# Interface edits in an antibody Fv against Cas2

## The starting interface

The starting design is a 228-residue antibody Fv that sits on a largely helical face of the CRISPR-associated endoribonuclease Cas2 from Methylococcaceae. Every structure and binding outcome here comes from computation rather than experiment.

Target sequence: MSHSKTYLICYDIRDPKRLRRVHRVTRDFATQVQFSVFEAALKQAELDELVSQLRDLIDPEVDCIGFYSLTPECQKIQLGKSAALNGLILV

Starting design: VH: QVQLQQSAAELARPGASVKMSCKASGYTFTNHSAHWIKQRPGQGLEWIGYIFPLTGRTEYNQKFRDKTTLTADKSSSTAYMQLSSLTSEDSAVYYCARTNSRLGTSSYWGQGTLVTVSA VL: QAVVTQESALTTSPGETVTLTCRSSTGAVDLFHDFNWVQEKPDHLFTGLIGGDGDRIPGVPARFSGSLIGDKAALTITGAQTEDEAIYFCALRYGPPWVFGGGTKLTVL

A model of the two together, with the target as the first chain:
Amino acid sequence: MSHSKTYLICYDIRDPKRLRRVHRVTRDFATQVQFSVFEAALKQAELDELVSQLRDLIDPEVDCIGFYSLTPECQKIQLGKSAALNGLILV
Amino acid sequence: QVQLQQSAAELARPGASVKMSCKASGYTFTNHSAHWIKQRPGQGLEWIGYIFPLTGRTEYNQKFRDKTTLTADKSSSTAYMQLSSLTSEDSAVYYCARTNSRLGTSSYWGQGTLVTVSA
Amino acid sequence: QAVVTQESALTTSPGETVTLTCRSSTGAVDLFHDFNWVQEKPDHLFTGLIGGDGDRIPGVPARFSGSLIGDKAALTITGAQTEDEAIYFCALRYGPPWVFGGGTKLTVL
């Protein structure tokens, strides 16, 4: 059994339709932290699937998505509105 | 051919629990969310929640959070919904539906499972 | 929770264009909403038509289209056919939960 790792997923998608599709796919794998920022506990196979699906949705000339592995010891500092809005689209 | 085959009708007493199934075929079960919808006789539709089988992630309508448990078995391509502490208000037809995450739509629906709660 | 409102019934004729609407009690339906249109035919036969972007689901006839018109989600049937007689449900999502409207009974005569 493979172990899950924690990832921070951040994206900047330049088209509203692509943005909504990226958001919908990502929330199946991850918990929303900010408008275009998610945190996920994923096994390698799940990460590979997410990356594959998002690659098919973006325009690589103008869009970007970053996946950043977080160690269990990472420090987190959050100011302002909390992640209590996970799973919601923020306006 | 996408198909969602739901389990047979259930007759239950108040206070009991029931667990119904939704067996998927014709698509990659783990890559699509399974949604559950309630329809009371002569009533509209109510969304209960969904599960994404690959990760096991769920979302619930708060109205149903204490009533329902959604699970999935990847090996059998089957989604499950358990209803607990049944009352007459739980008598309804329950549907599962597959959502295409990219399009955000419930394109394929099961035939429904009738639950009847009577004393 | 939001209340989603649809026309209770509409009547049209074969070949005509008809538009069904879907309004949220919480305000305008905009690009940050997901919306779905679902058709119910007799014996609880439910079929998805329109996805969260207003895109037609593959296999759905081209006469069905989804859009935003003013502050509402809309389903337009261009050139209605007799088999389009059904109940049409709208569902809206602005974060959980999805909320269904009461359904529109479309009669084609």

Numbering is sequential along each chain. Binder residues carry VH or VL, and unprefixed residues belong to Cas2.

CDR-H2 covers D28 and F29, and CDR-H3 reaches R24 and L57. VL D34, VL D53 and VL D55 form salt bridges across a basic patch made of K17, R20, R21, R24 and R27. Each mutant is built on the best design so far, called the parent.

## The basic patch and the D28–F29 surface

As far as predicted binding goes, VL D34S is strongly detrimental. The aspartate pairs with R24 and R27, and without it the Fv has no reliable placement. Leaving these arginines short of an acidic partner is the likely cause.

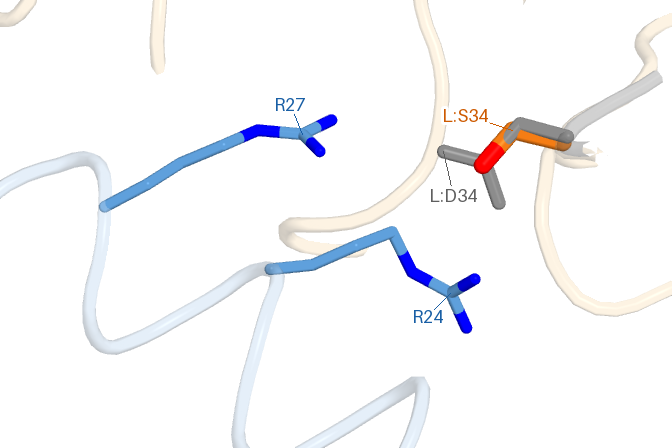
VL D34S on the parent's pose beside R24 and R27, with the old side chain gray, the new one orange and target residues blue. The close-ups each come from a single predicted structure, whose polar contacts are dashed; the discussion ignores those that don't recur across predictions.

After VH F52I/T55N/E59L/G104L, the binder is predicted to show a large loss in affinity. In the parent, VH F52 lies against D28 and F29, while VH T55 hydrogen-bonds to the D28 backbone and touches F29 and E46. Disturbing these contacts may explain why no clear binding mode emerges, although no edit is isolated.

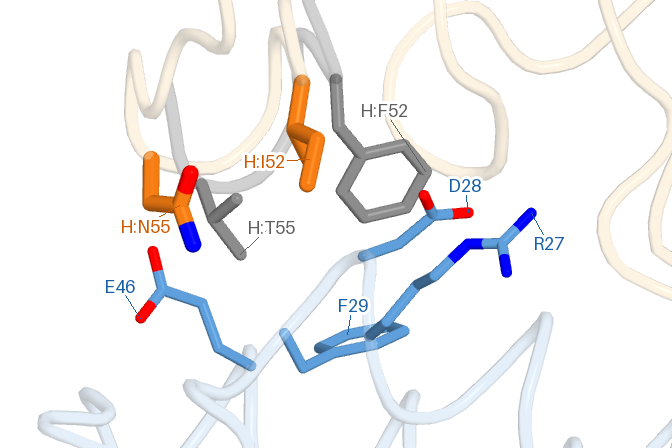
VH F52I/T55N on the parent's pose, with R27, D28, F29 and E46.

Incorporating VH S33R/T55Y with VL L31W/R93D is expected to reduce affinity. The edits remove a positive charge near R27 but also enlarge small residues that hydrogen-bond to D28. Crowding is plausible, though the mutant's placement is too uncertain to tell.

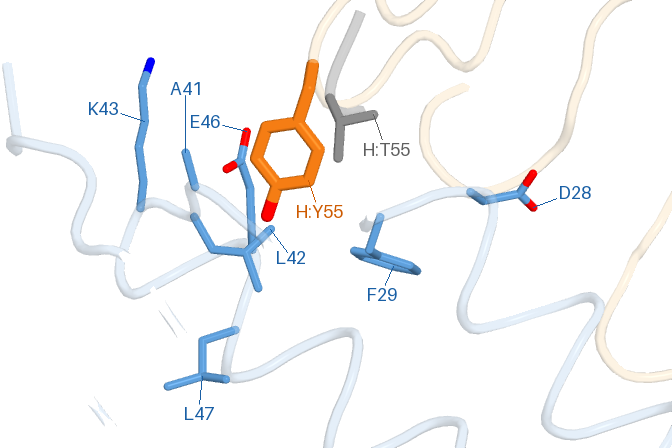
VH T55Y on the parent's pose, near D28, F29 and E46.

As for VH L103F, the modelled binder ends up binding about as well as before, and the parent is kept. Leucine only grazes R21 and R24, and the ring's closer contact with R21 brings no evident benefit.

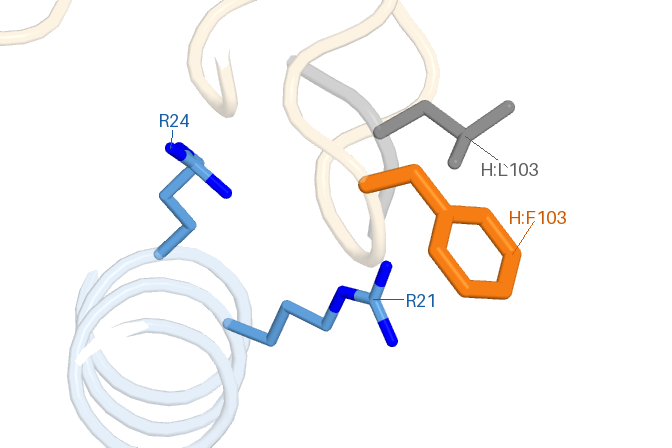
VH L103F beside R21 and R24.

Introducing VH S101V with VL G52I/D55S/Y94F lowers predicted affinity. Valine and isoleucine rest against R24, but the VH S101 hydrogen bonds to R24 and D28 disappear, as do the VL D55 salt bridges to K17 and R21. Nonpolar contact seems a poor substitute on such a charged surface.

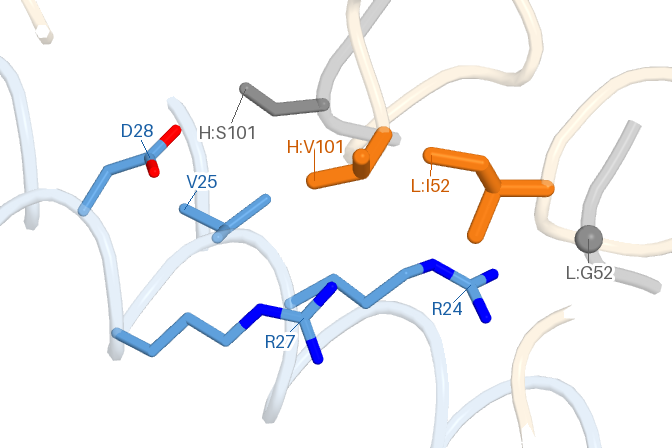
VH S101V and VL G52I, with R24, V25, R27 and D28.

With VL R93Y, binding is expected to stay level with the parent, so the edit is not retained. Tyrosine keeps the contact with R27 and removes a like-charge pairing, which suggests that the repulsion costs little.

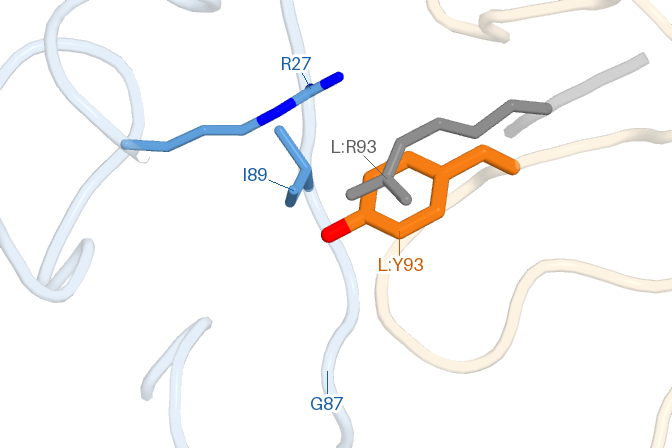
VL R93Y near R27, G87 and I89.

For predicted binding, VH L54V is highly detrimental. Leucine lies against F29 and E49, and the valine mutant finds no dependable pose. The shorter, β-branched side chain probably cannot reach the same surface.

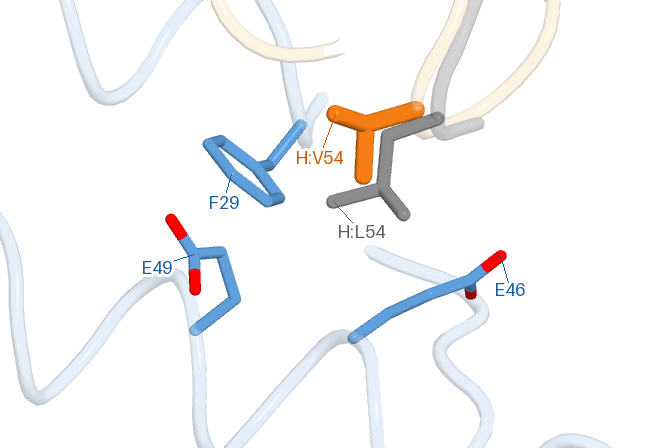
VH L54V with F29, E46 and E49.

After VH R57K, the binder shows a predicted gain in affinity, and this mutant becomes the parent. Lysine keeps the hydrogen bonds to the R27 and A30 backbone. It gives up packing against F29 and A30 and a hydrogen bond to T31, and settles against D28, while VH Y50 gains a hydrogen bond to the R27 backbone. The compact amine may fit this site better than a broad guanidinium group.

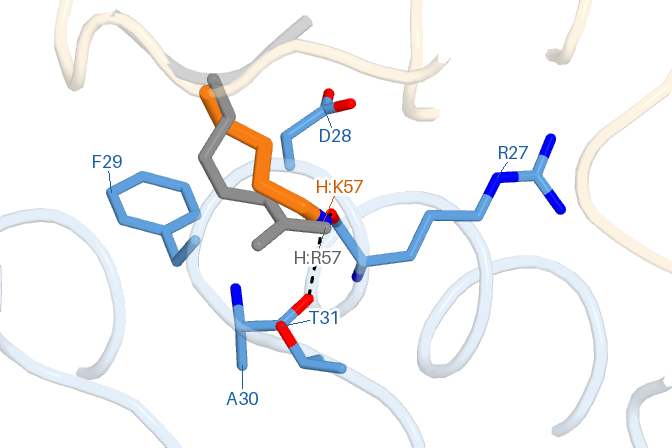
VH R57K beside R27, D28, F29, A30 and T31.

## CDR-H3 and the R21–R27 helix

Incorporating VH R102A/L103R/G104E with VL D34S is predicted to boost affinity greatly, and all four edits pass into the parent. Where glycine hardly reaches R24, VH E104 lies against it and forms salt bridges with R24 and R27. VL S34 now hydrogen-bonds to R24. The glutamate appears to take over the role of VL D34, which would explain why serine is tolerated here but not alone. VH A102 keeps the backbone hydrogen bond to R24 and the contact with L57, and VH R103 rests against R21 despite their like charges. No single edit can be credited with the gain.

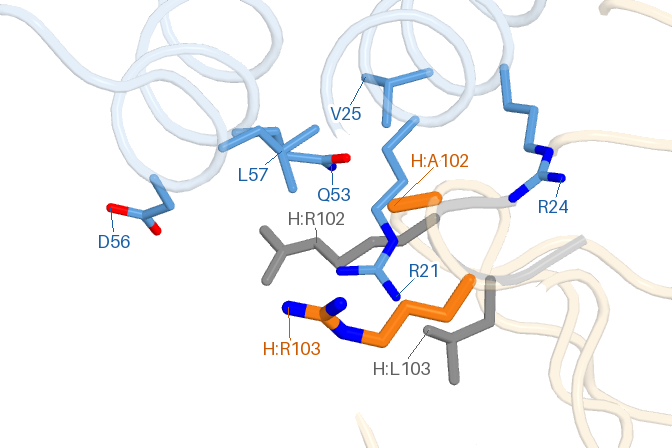
VH R102A/L103R with R21, R24, D56 and L57.

As for VH A102D/E104W with VL G52Y/R93Y, the modelled binder ends up binding far worse. Tryptophan touches R24 and R27 but cannot form salt bridges, and the backbone hydrogen bond from VH position 102 to R24 is lost. R27 gains a hydrogen bond from VL Y93 and a salt bridge from VH E59, which apparently do not compensate.

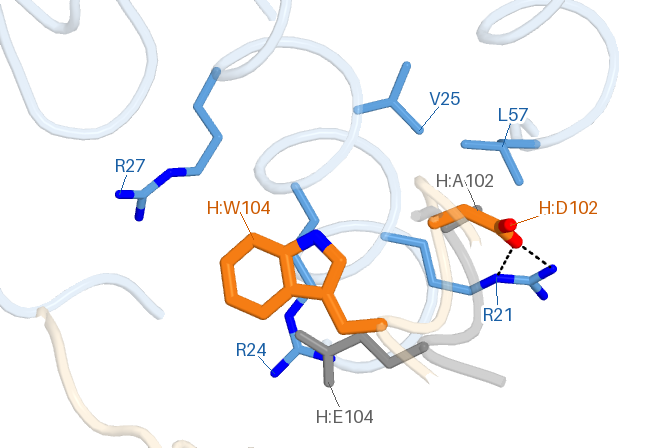
VH A102D/E104W with R21, R24, R27 and L57.

Introducing VH N31H/L54K/E104W with VL S34D sharply lowers predicted affinity. No reliable pose results, even with the VL aspartate restored. Possible causes include losing the VH E104 salt bridges, disturbing the VH N31 hydrogen bond to E49, and placing a charge where VH L54 covers F29.

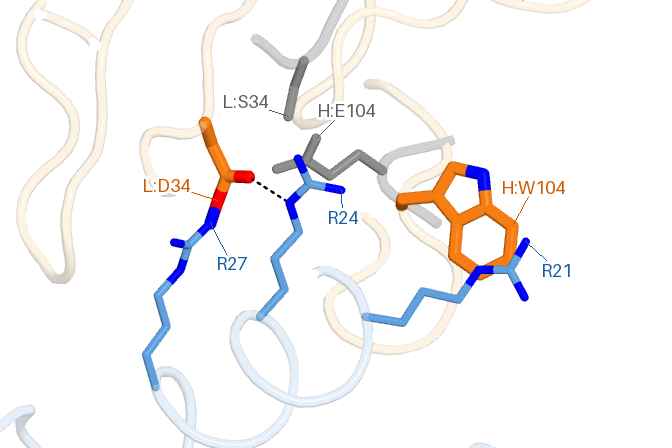
VH E104W and VL S34D with R21, R24 and R27.

With VH S33Y/L54H/E104W and VL R93E, binding is expected to fall far below that of the parent. The complex is too uncertain to assign contacts. This mutant again replaces both the leucine on F29 and the glutamate at R24 and R27, and an acid at VL position 93 does not rescue it.

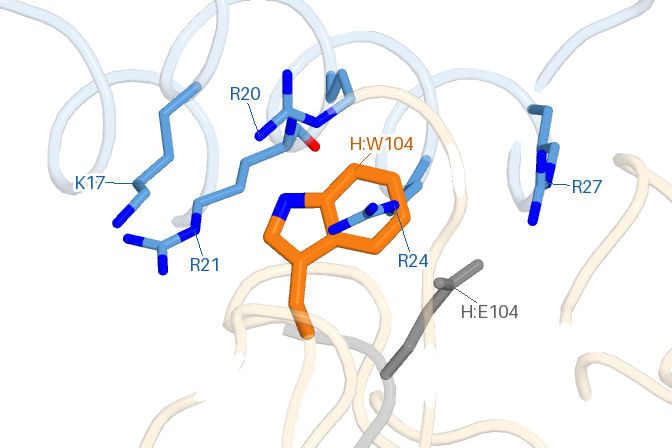
VH E104W on the parent's pose, with K17, R20, R21, R24 and R27.

## CDR-H2 and the light-chain loops

In terms of computed binding, VH T55Y is severely detrimental. Threonine combines a hydrogen bond to the D28 backbone with a close fit against F29 and E46, whereas tyrosine yields no convincing pose. Its ring is probably too large for the site.

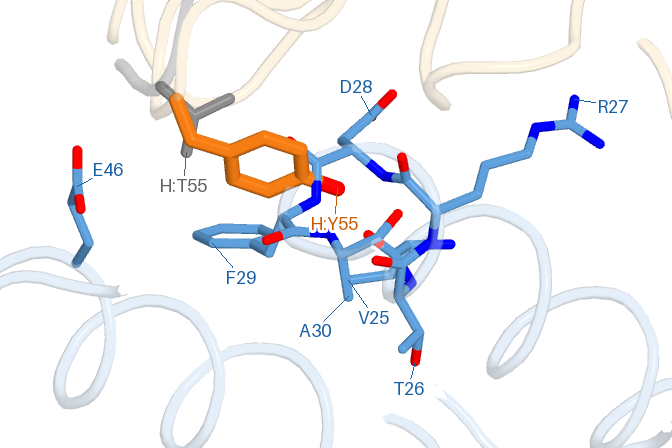
VH T55Y on the parent's pose, beside D28, F29 and E46.

After VH F52H/T55Y/R103A with VL L31D, the binder shows a large predicted loss in affinity. Its placement is again unresolved. VH T55Y is damaging alone, so little can be inferred about the other edits, including those at VH F52 on F29 and VH R103 on R21.

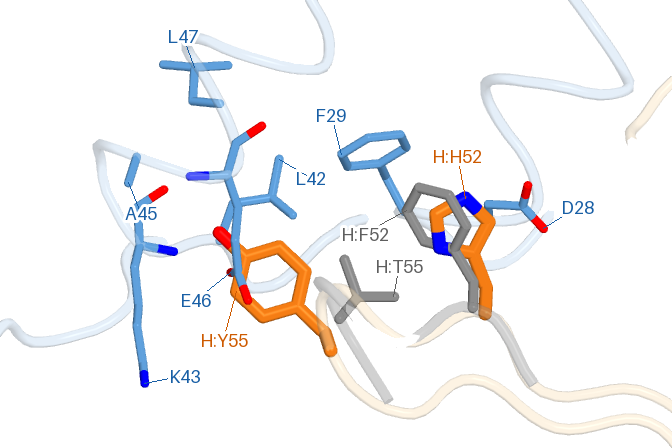
VH F52H/T55Y on the parent's pose, near D28, F29 and E46.

Incorporating VH N31A/Y50F with VL L31R/D53L is expected to reduce affinity greatly. Leucine still touches the basic patch but lacks the VL D53 salt bridges to R20, R21 and R24. The VH edits also remove hydrogen bonds to E49 and D28. New hydrogen bonds to Q53 and R20 seem insufficient to offset these losses.

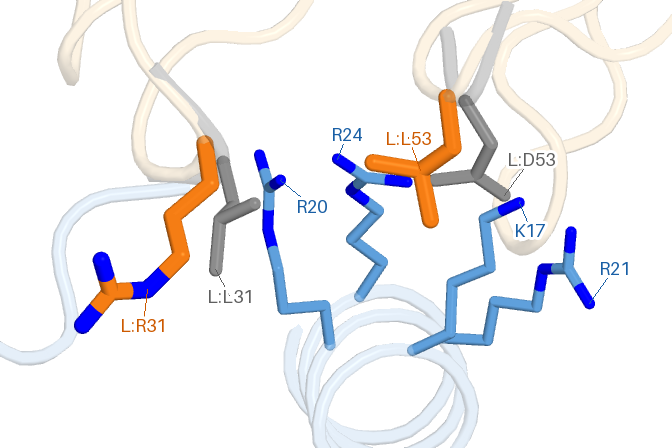
VL L31R/D53L with K17, R20, R21 and R24.

As for VH T55I/S101D/E104L with VL D53L, the binder is predicted to end up binding much worse. No trustworthy pose is found. Leucines replace acids that face the basic patch, and an aspartate replaces the serine bonded to D28, so both lost attraction and new repulsion may contribute.

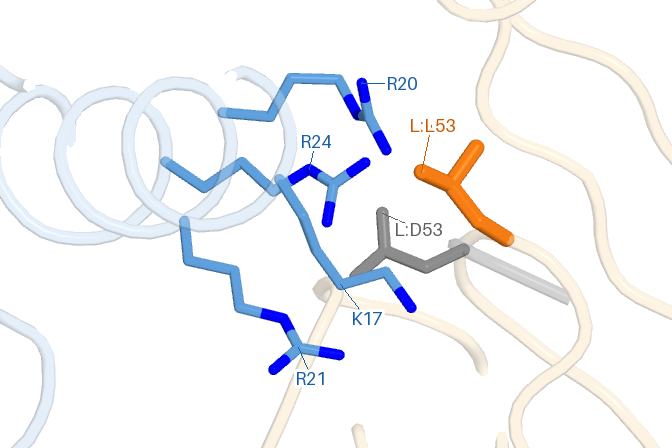
VL D53L on the parent's pose, with K17, R20, R21 and R24.

Introducing VH N31L/T55N/K57F with VL D55Y steeply lowers computed affinity, and the pose shifts. VH N55 keeps the hydrogen bond to the D28 backbone but loses threonine's packing. VH F57 touches R27 without lysine's hydrogen bonds, and VL Y55 loses hold of K17 and R21. Together these losses probably outweigh the new contacts of VH L31 with F29, E46 and E49.

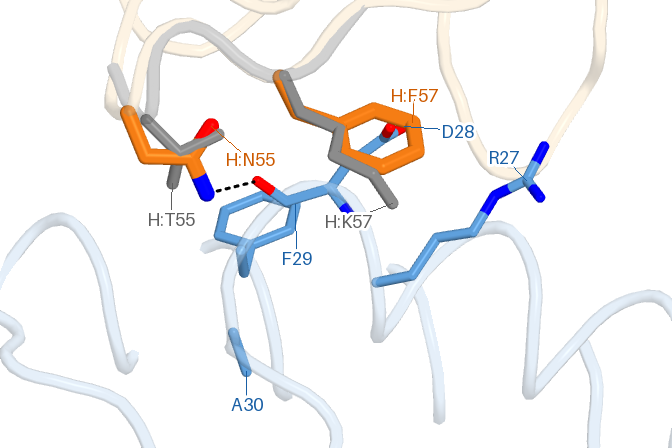
VH T55N/K57F with R27, D28, F29 and A30, the parent overlaid on the mutant's pose.

With VL D30T, binding is expected to stay level, and the parent is kept. Neither side chain makes lasting contact with Cas2, consistent with an acid mattering only where it meets the target.

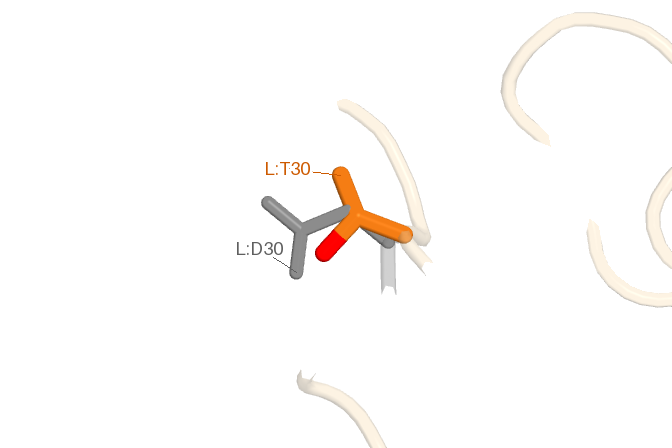
VL D30T, with no target residue close enough to draw.

## The whole interface

The best design carries VH R57K/R102A/L103R/G104E and VL D34S. It is predicted to bind far better than the starting design, and its interface is modelled with confidence.

Final design: VH: QVQLQQSAAELARPGASVKMSCKASGYTFTNHSAHWIKQRPGQGLEWIGYIFPLTGKTEYNQKFRDKTTLTADKSSSTAYMQLSSLTSEDSAVYYCARTNSARETSSYWGQGTLVTVSA VL: QAVVTQESALTTSPGETVTLTCRSSTGAVDLFHSFNWVQEKPDHLFTGLIGGDGDRIPGVPARFSGSLIGDKAALTITGAQTEDEAIYFCALRYGPPWVFGGGTKLTVL

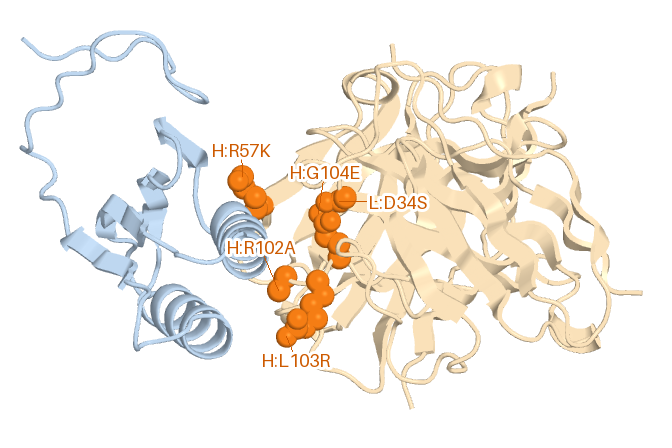
The final complex, with Cas2 pale blue, the binder pale orange and side chains that differ from the start as orange spheres.

The predictions favor carboxylates facing the basic helix of Cas2: VH E104 at R24 and R27, VL D53 at R20, R21 and R24, and VL D55 at K17 and R21. Serine suffices at VL position 34 in the design that carries VH E104. Around D28, they favor hydrogen-bond donors at VH Y50 and VH S101, with VH K57 reaching the neighboring backbone. F29 is best covered by aromatic VH F52, aliphatic VH L54 and small, polar VH T55.

VH position 103 and VL positions 30 and 93 each tolerate the single edit tried. The clearest changes to avoid are shortening VH L54, putting a bulky ring at VH position 55, and removing the acid that bridges R24 and R27 without a replacement. The combined mutants also argue against trading salt bridges for hydrophobic contact on the basic patch.